Reading a minibinder interface through its mutants

The surface this binder covers combines a largely nonpolar helix face, neighboring strands and a tail that ends in acidic residues. It belongs to an HTH asnC-type domain-containing protein from Candidatus Thorarchaeota. All structures and outcomes here come from computer prediction, with nothing measured at the bench.

Target sequence: MGSTERIDDTDLRIIEMLTKNARRSLREIGAIVKLSPSSVRNRMERLVDEGVIKRYTLELDHRKLGYEAQVVVLIISRPGDSYEIYQKLSKYNEISEILRTTGPASFICKVRVKDIPQLAKFITGELEKLEGVERIETMFILPQDE

Starting binder, 85 residues: MKISKAEKEELERLLAQFKELIEKFASNPDLSEEEIEKYAKEVEELFSQIKKVAKKHGEKYLAIAKQYRFKFYLLILRKLEKLKQ

Folding the sequences together gives this model.
Amino acid sequence: MGSTERIDDTDLRIIEMLTKNARRSLREIGAIVKLSPSSVRNRMERLVDEGVIKRYTLELDHRKLGYEAQVVVLIISRPGDSYEIYQKLSKYNEISEILRTTGPASFICKVRVKDIPQLAKFITGELEKLEGVERIETMFILPQDE
Amino acid sequence: MKISKAEKEELERLLAQFKELIEKFASNPDLSEEEIEKYAKEVEELFSQIKKVAKKHGEKYLAIAKQYRFKFYLLILRKLEKLKQ
Repeated sequence: MGSTERIDDTDLRIIEMLTKNARRSLREIGAIVKLSPSSVRNRMERLVDEGVIKRYTLELDHRKLGYEAQVVVLIISRPGDSYEIYQKLSKYNEISEILRTTGPASFICKVRVKDIPQLAKFITGELEKLEGVERIETMFILPQDE
Repeated sequence: MKISKAEKEELERLLAQFKELIEKFASNPDLSEEEIEKYAKEVEELFSQIKKVAKKHGEKYLAIAKQYRFKFYLLILRKLEKLKQ
């Protein structure tokens, strides 16, 4: 069954090149992996269609966009409420990433705010009021290169 | 370049003052709205000074100050809610 060997070495090379620079041309990629531009396009389209490439996006320096803080929020919830809480968390624009975990925290969320007073209001007015949430801990992310 | 010794010492002094101001605020249960506003002005002024000194180098100190500033605003919200009761 050919359908179960979806990702070959050429696909991995294309992914690697796009990971380093998603603006690489089909011609440039093709020259390196020794395929025509149309063959590269077909492989990229399949990778998108099959969900290997979920979407093209941007890596941003949010401090330069005026966000005052990026924080990690740990949410400890009662057992049995995890799915309903996850669905509610996924609707907040302030939350850029949600990890459901098996550890002491039920969720680890990355939260981005332009304004620290807004963060305080978000924690107390939204997250702490979610049914099943027992405790919330907020950690400010330190710069890695200092 | 790395943070200078003078900048580091100033940031440590400012951050110590900042932490102390917020801790004094936290320990006082009987503040009026006017007194809360007075603390907010002082906290914001100190934060502005920390931000200015940490602008190029000192983001570690700024992150710590942001954490304390966040704690301050949580306390404000809780104290204001008690006053409305």

The binder meets the target with its third helix. Midway along it, Phe70 lies among the target's Ile116, Leu119, Ala120, Ile123, Thr138 and Phe140. Each mutant is built on and compared with the baseline, the best design so far.

1. What does Y73L/L74I/R78I do to the starting design? Predicted affinity falls sharply. In the baseline, the binder's Tyr73 and Leu74 rest against the target's Pro117 and Ala120, while its Arg78 forms a salt bridge with the target's Glu128. The mutant cannot be placed reliably. Losing the charge may matter, as may putting β-branched isoleucines in a helix, but the effects cannot be separated.

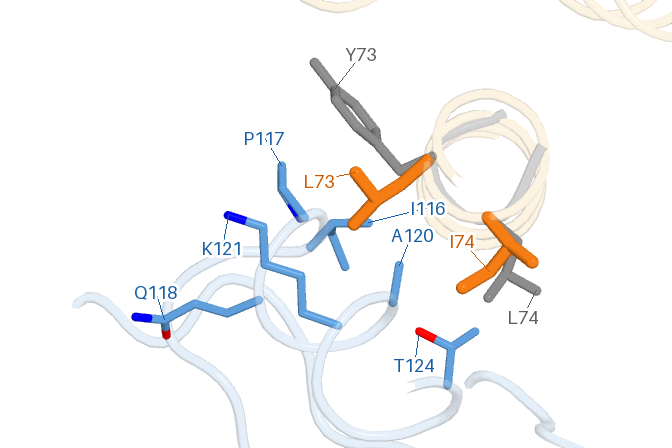
Y73L and L74I laid onto the baseline pose near the target's Pro117 and Ala120, with old side chains gray, new ones orange and target residues blue. Each close-up shows one of several predicted models, with close polar atoms joined by dashes; the text goes by what most predictions agree on, which may be fewer bonds.

2. How does Q67F/R69L/Y73S compare? Predicted affinity holds about level, and the baseline stays. The binder's Phe67 touches the target's Phe140, as glutamine did. Leucine at 69 trades a salt bridge with the target's Glu68 for nonpolar contact with its Ile116, and the short serine at 73 only grazes the surface. Either the old contacts are dispensable here, or gains and losses cancel.

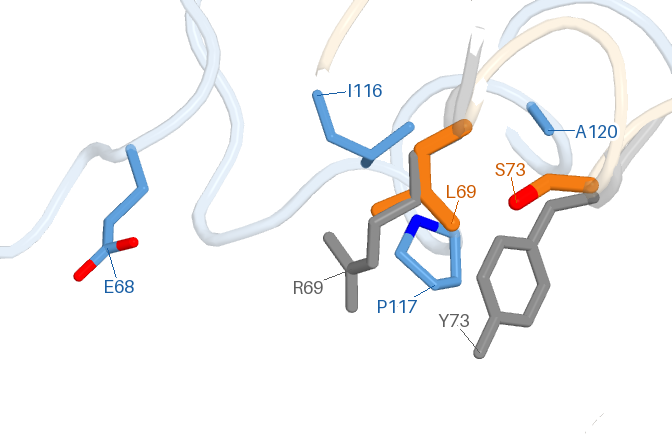
R69L and Y73S beside the target's Glu68, Ile116, Pro117 and Ala120.

3. What follows from F47R/F70Y/R78N? This mutant is a much poorer predicted binder, with no dependable pose. The binder's Phe47, in its second helix, scarcely reached the target, so arginine there might instead disturb the binder's own fold. Asparagine at 78 cannot form the salt bridge to the target's Glu128, and tyrosine adds a hydroxyl at 70. No one mutation can be singled out.

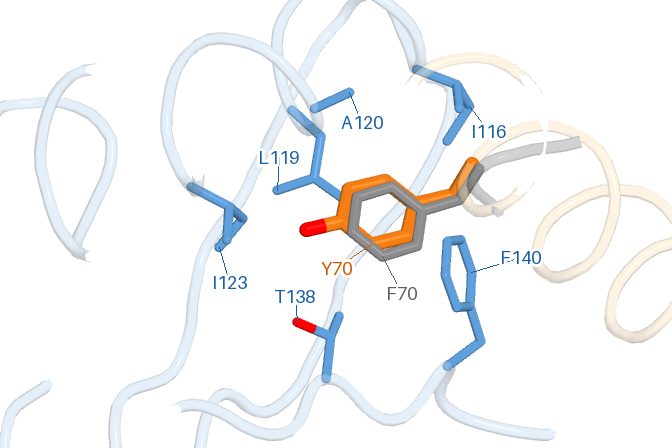
F70Y laid onto the baseline pose among the target's Leu119, Ile123, Thr138 and Phe140.

4. Where does K66P/Q67L leave the design? Predicted affinity falls. Both new residues still touch the target's Phe140, but the hydrogen bond from the binder's Lys66 to the backbone of the target's Glu68 disappears. So does a backbone hydrogen bond between the binder's Lys60 and the target's Glu146. Proline lacks the amide hydrogen a helix relies on, so local distortion is plausible.

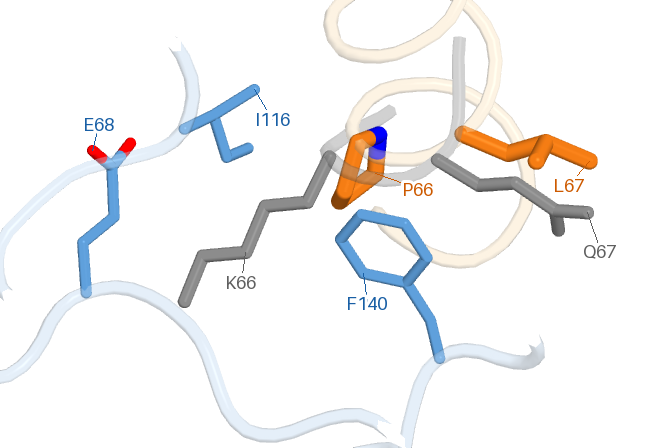
K66P and Q67L near the target's Glu68, Ile116 and Phe140.

5. How does the interface respond to K60M/F70W/L74Y? The result is a poorer predicted binder, and its placement is uncertain. Methionine replaces the binder lysine linked to the target's Glu146. Tryptophan and tyrosine enlarge neighboring binder residues that both lay against the target's Ala120, so crowding is possible, though there is no trustworthy pose to confirm it.

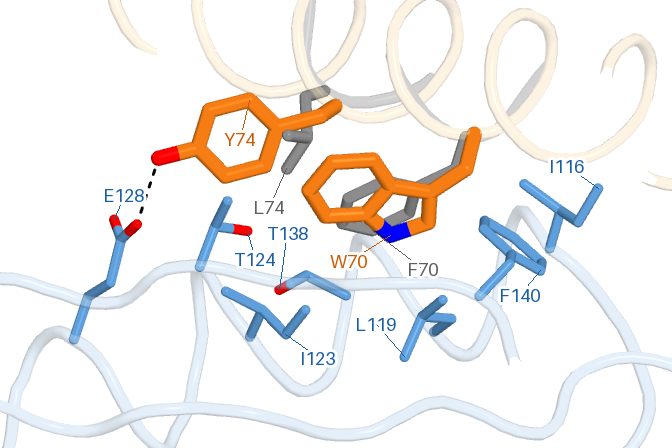
F70W and L74Y with the target's Leu119, Ile123, Thr124 and Phe140.

6. What comes of K60Y/A63T/F70Y? Predicted affinity rises, and all three mutations enter the baseline. The binder's Tyr60 keeps the backbone hydrogen bond to the target's Glu146 and now leans on its Leu142, as does threonine at 63, where alanine hardly reached. The binder's Tyr70 retains phenylalanine's contacts and adds a hydrogen bond to the target's Thr138, so its hydroxyl has a partner. The credit is shared, but F70Y alone evidently does not explain mutant 3.

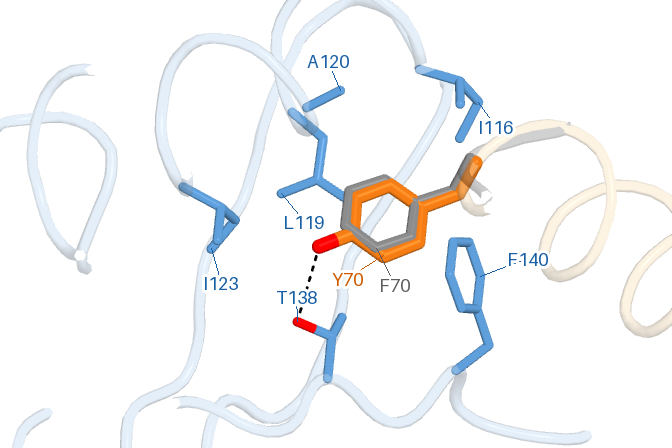
F70Y among the target's Ile116, Leu119, Ala120, Ile123, Thr138 and Phe140.

7. What happens with E59W/Y70I/Y73I? Predicted affinity drops steeply. Tryptophan at binder position 59 lies along the target's tail but gives up glutamate's salt bridge to the target's Arg63. Isoleucine at 70 loses the target's Ile123 and Thr138, and isoleucine at 73 shifts from the target's Pro117 to its Ala120. The binder's Arg69 and Leu77 also lose their partners. Some contacts form elsewhere, suggesting a helix that has settled differently.

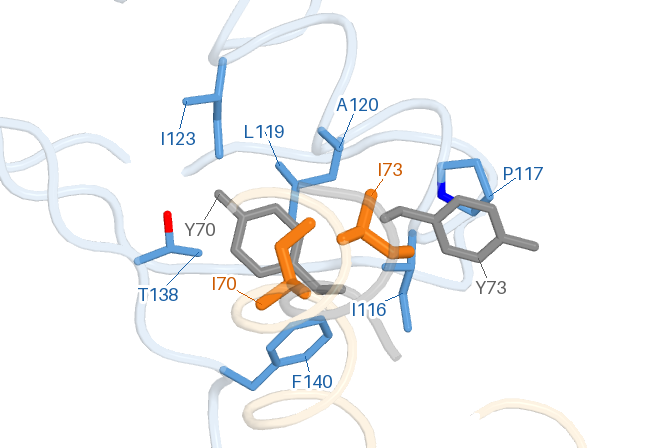
Y70I and Y73I near the target's Pro117, Ala120, Ile123 and Thr138.

8. What is the effect of E34A/R69A/L80M? Predicted affinity is essentially unchanged, so the baseline stands. Binder positions 34 and 80 make no lasting contact with either side chain. Alanine at 69 gives up the salt bridge to the target's Glu68 and touches its Ile116, which the binder's Lys66 and Tyr73 now reach too. As in mutant 2, nonpolar contact may be making up for the ion pair.

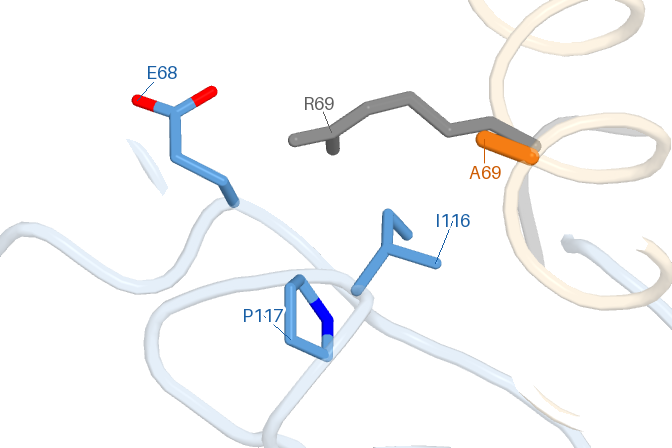
R69A beside the target's Glu68, Ile116 and Pro117.

9. How does T63Y/K66W/Y70F fare? It is a far poorer predicted binder, and no convincing complex emerges. Returning binder position 70 to phenylalanine removes the hydroxyl that bonded to the target's Thr138, although the starting design docked without it. That raises suspicion about the large rings at 63 and 66, which may not fit beside the target's Leu142 and Phe140.

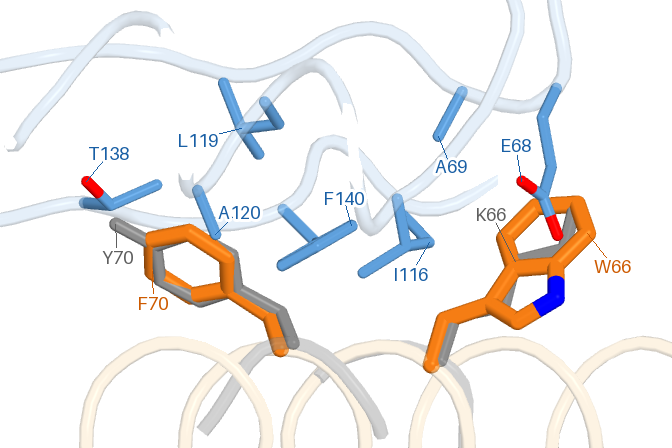
Y70F and K66W near the target's Glu68, Ile116, Thr138 and Phe140.

10. What does E23D/K66Q/L77F bring? A better predicted binder results, and it becomes the baseline. The binder's Phe77 keeps leucine's contacts with the target's Ala120 and Lys121 and extends to its Pro117 and Thr124, as a broad ring can on a helix face. Glutamine at 66 loses lysine's hydrogen bond but touches the target's Ile116 as well as its Phe140. The binder's Leu74 gains the target's Ile123 and Thr124, while binder position 23 stays off the interface. Wider packing probably explains the gain.

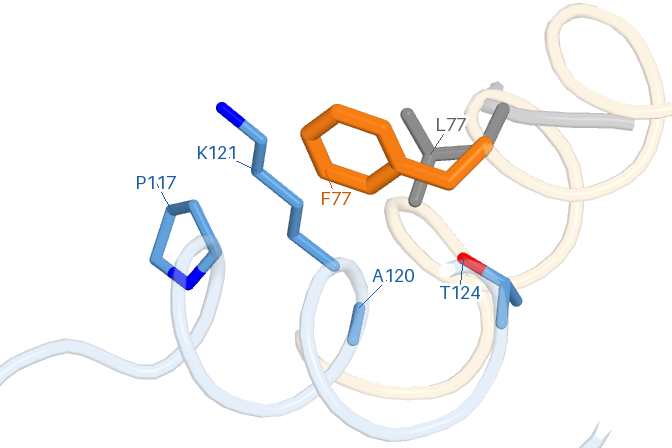
L77F against the target's Pro117, Ala120, Lys121 and Thr124.

11. What changes with Y70A/F77R? Predicted affinity declines. Of the pocket that the binder's Tyr70 filled, alanine touches only the target's Phe140. Arginine at 77 hydrogen-bonds to the target's Thr124 but loses its Pro117, and the binder's Leu74, Arg78 and Glu81 part from that threonine. The new polar contact seems too little to repay the loss of both rings.

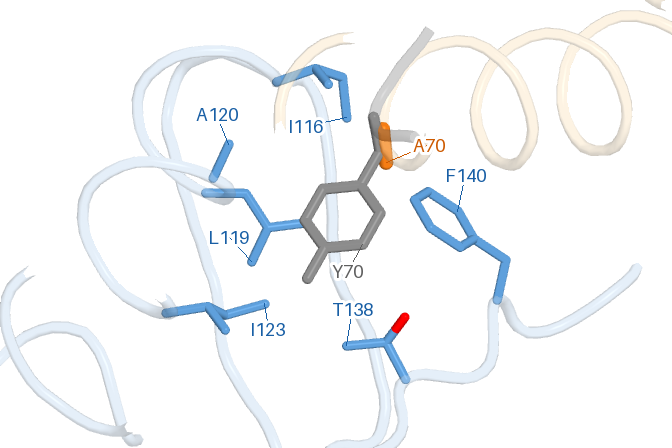
Y70A among the target's Leu119, Ile123, Thr138 and Phe140.

12. Where does E59R/I76Y lead? Predicted affinity rises, and both mutations are carried forward. The binder's Glu59 paired with the target's Arg63 but sat near its acidic Asp145 and Glu146. Arginine reverses this, forming salt bridges with the acids while lying close to the like-charged Arg63. Binder position 76 has no sustained contact before or after, so the charge reversal is the likelier cause, though it is not tested alone.

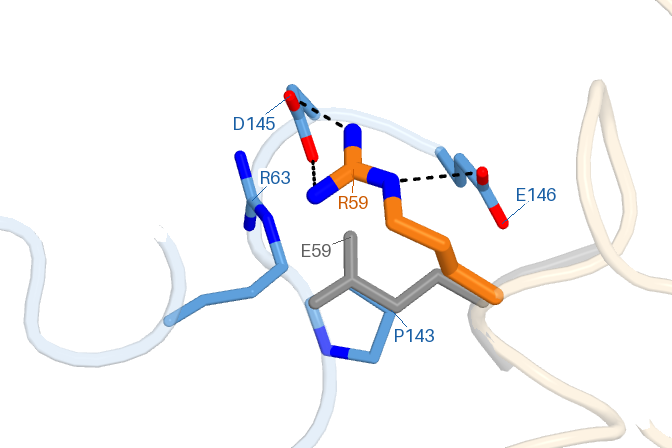
E59R with the target's Arg63, Pro143, Asp145 and Glu146.

13. What is the verdict on Y73M/L74W? Predicted affinity plunges, and the binder has no reliable placement. Its Tyr73 had covered the target's Pro117, and its Leu74 fitted against the target's Ala120 and Ile123. Since position 73 accepted serine in mutant 2, the bulky tryptophan is a reasonable suspect, echoing tyrosine at 74 in mutant 5.

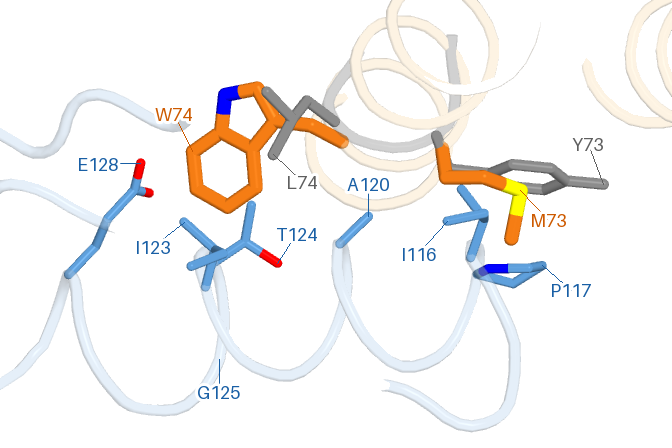
L74W and Y73M laid onto the baseline pose near the target's Pro117, Ala120 and Ile123.

14. How does I64V/Y70S/R78K measure up? It is a poorer predicted binder. Lysine at binder position 78 preserves the salt bridge to the target's Glu128, and valine at 64 loses only a marginal touch on its Leu142. The largest change is at 70, where serine keeps just the target's Phe140. A hydroxyl apparently cannot reach the target's Thr138 without the ring to carry it.

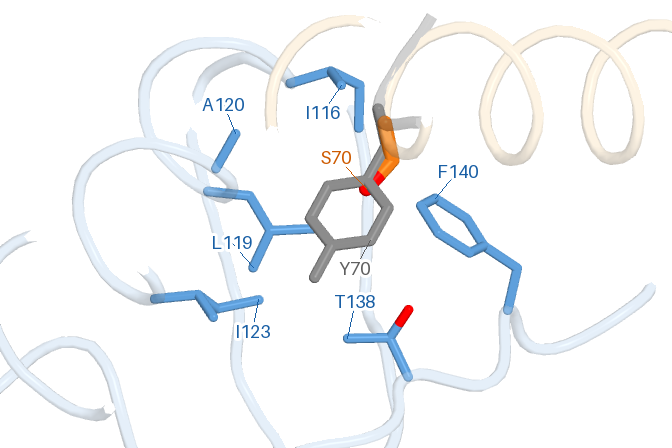
Y70S near the target's Leu119, Ile123, Thr138 and Phe140.

15. What results from Y60D/T63V/Y70I? Predicted affinity goes down. Aspartate at binder position 60 loses the target's Leu142 and Glu146, perhaps repelled by the acidic tail, while valine at 63 still meets that leucine. Isoleucine at 70 touches the target's Ile116, Leu119 and Thr138 but misses its Ala120, Ile123 and Phe140, and has no hydroxyl to offer. Nonpolar character alone seems insufficient in this pocket.

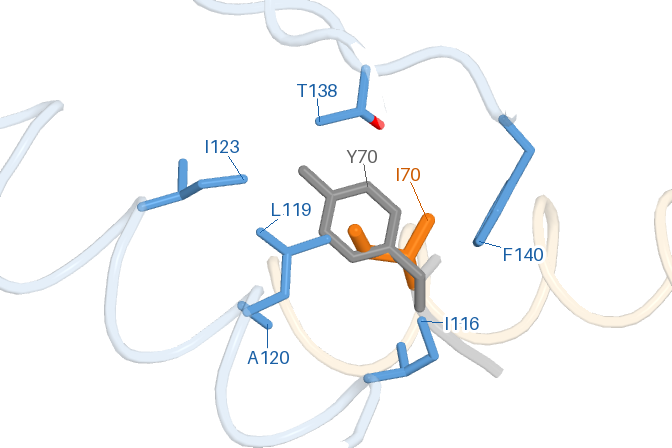
Y70I among the target's Ile116, Leu119, Ala120, Ile123, Thr138 and Phe140.

16. What does R59V/T63I/Q66Y produce? A poorer predicted binder emerges. Isoleucine at binder position 63 adds the target's Phe140 and Pro143, and tyrosine at 66 adds its Glu68. However, valine at 59 forfeits the salt bridges to the target's Asp145 and Glu146, and the binder's Tyr60 loses its backbone hydrogen bond. The extra packing appears not to replace these polar links.

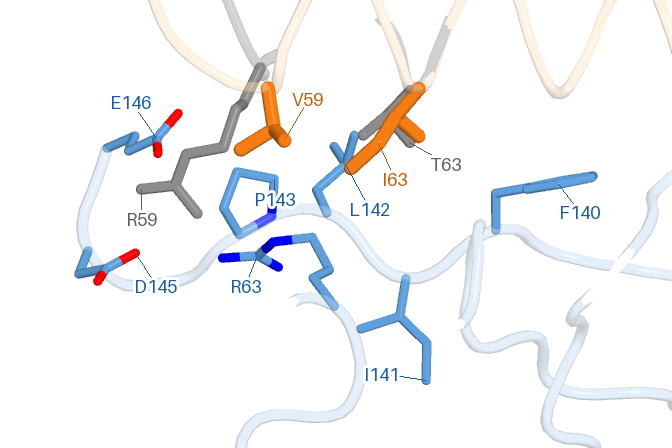
R59V and T63I near the target's Phe140, Leu142, Pro143, Asp145 and Glu146.

17. How does Y60L/Y73H turn out? Predicted affinity falls a long way. Leucine at binder position 60 moves from the target's Leu142 to its Pro143 while keeping the backbone hydrogen bond, and histidine at 73 still touches the target's Pro117. Such modest contact changes do not explain so large a drop.

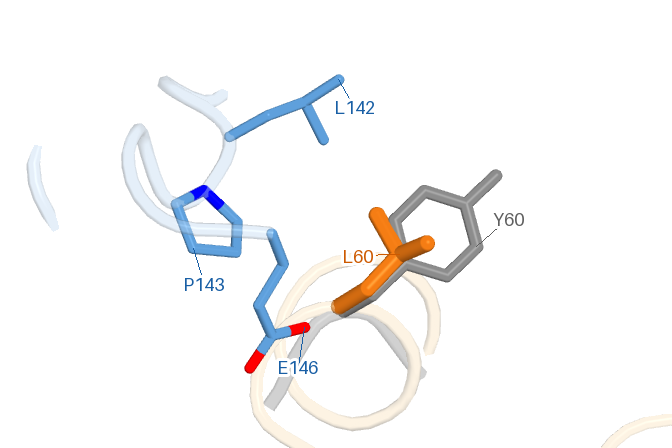
Y60L beside the target's Leu142, Pro143 and Glu146.

18. What about K5E/Q67A/L80K? Predicted affinity falls. Binder positions 5 and 80 remain off the interface, and alanine at 67 still touches the target's Phe140. The binder's Glu81 loses a salt bridge to the target's Lys129, possibly because of the new lysine next to it, but the contacts leave the cause unclear.

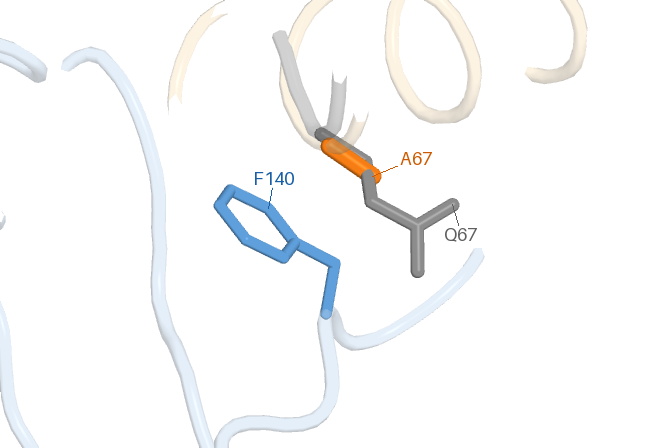
Q67A next to the target's Phe140.

19. What does Q66E/R69H/Y73D do? The mutant is a much poorer predicted binder. All three positions keep their nonpolar contacts, but histidine at 69 loses the salt bridge to the target's Glu68, and the binder's Arg59 loses its bridge to the target's Asp145. The Glu68 pairing was expendable earlier, so the likelier cost is placing acids against the target's nonpolar Ile116, Pro117 and Phe140.

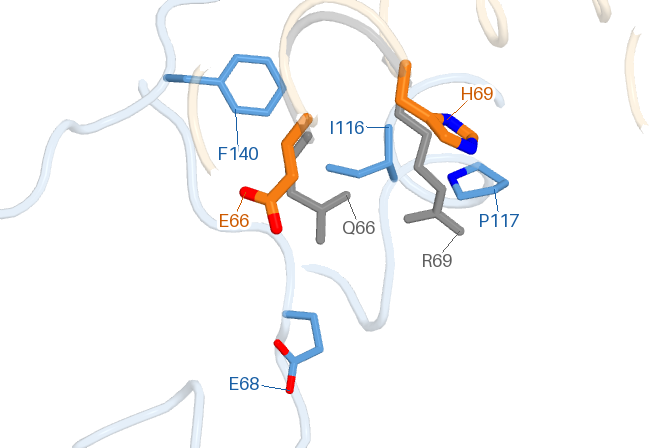
Q66E and R69H near the target's Glu68, Ile116, Pro117 and Phe140.

The best design is mutant 12, which carries E23D/E59R/K60Y/A63T/K66Q/F70Y/I76Y/L77F. It is a far better predicted binder than the start, and its interface is modelled with confidence.

Final binder: MKISKAEKEELERLLAQFKELIDKFASNPDLSEEEIEKYAKEVEELFSQIKKVAKKHGRYYLTIAQQYRYKFYLLYFRKLEKLKQ

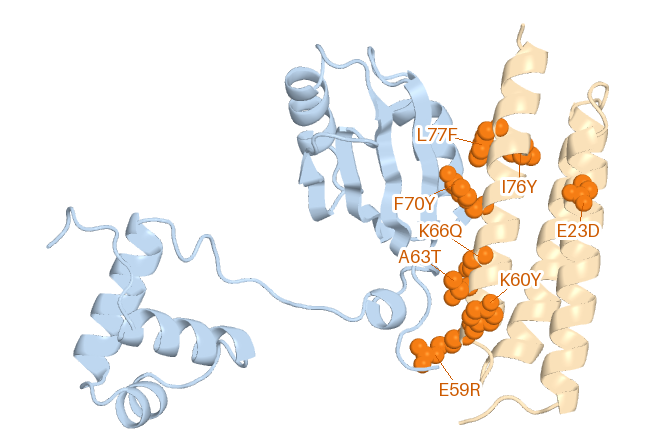
The final complex, with the target pale blue, the binder pale orange and side chains that differ from the start shown as orange spheres.

Because mutations always come in groups, the lessons for single positions are inferences. At the center, the predictions favor a tyrosine at binder position 70, filling the pocket around the target's Leu119, Ile123 and Phe140 and bonding to its Thr138. Along the target's helix, they favor leucine at binder position 74 and phenylalanine at 77, with Tyr73 retained over the target's Pro117 and a positive side chain at 78 facing its Glu128.

At the target's tail, the predictions favor arginine at binder position 59 for the acidic Asp145 and Glu146, with tyrosine at 60 and a compact threonine at 63 against the target's Leu142. Neutral glutamine suits binder position 66, while 69 appears flexible. They disfavor small or aliphatic residues at binder position 70, large rings at 63, 66 or 74, proline within the contact helix, and acids at 60, 66 or 73.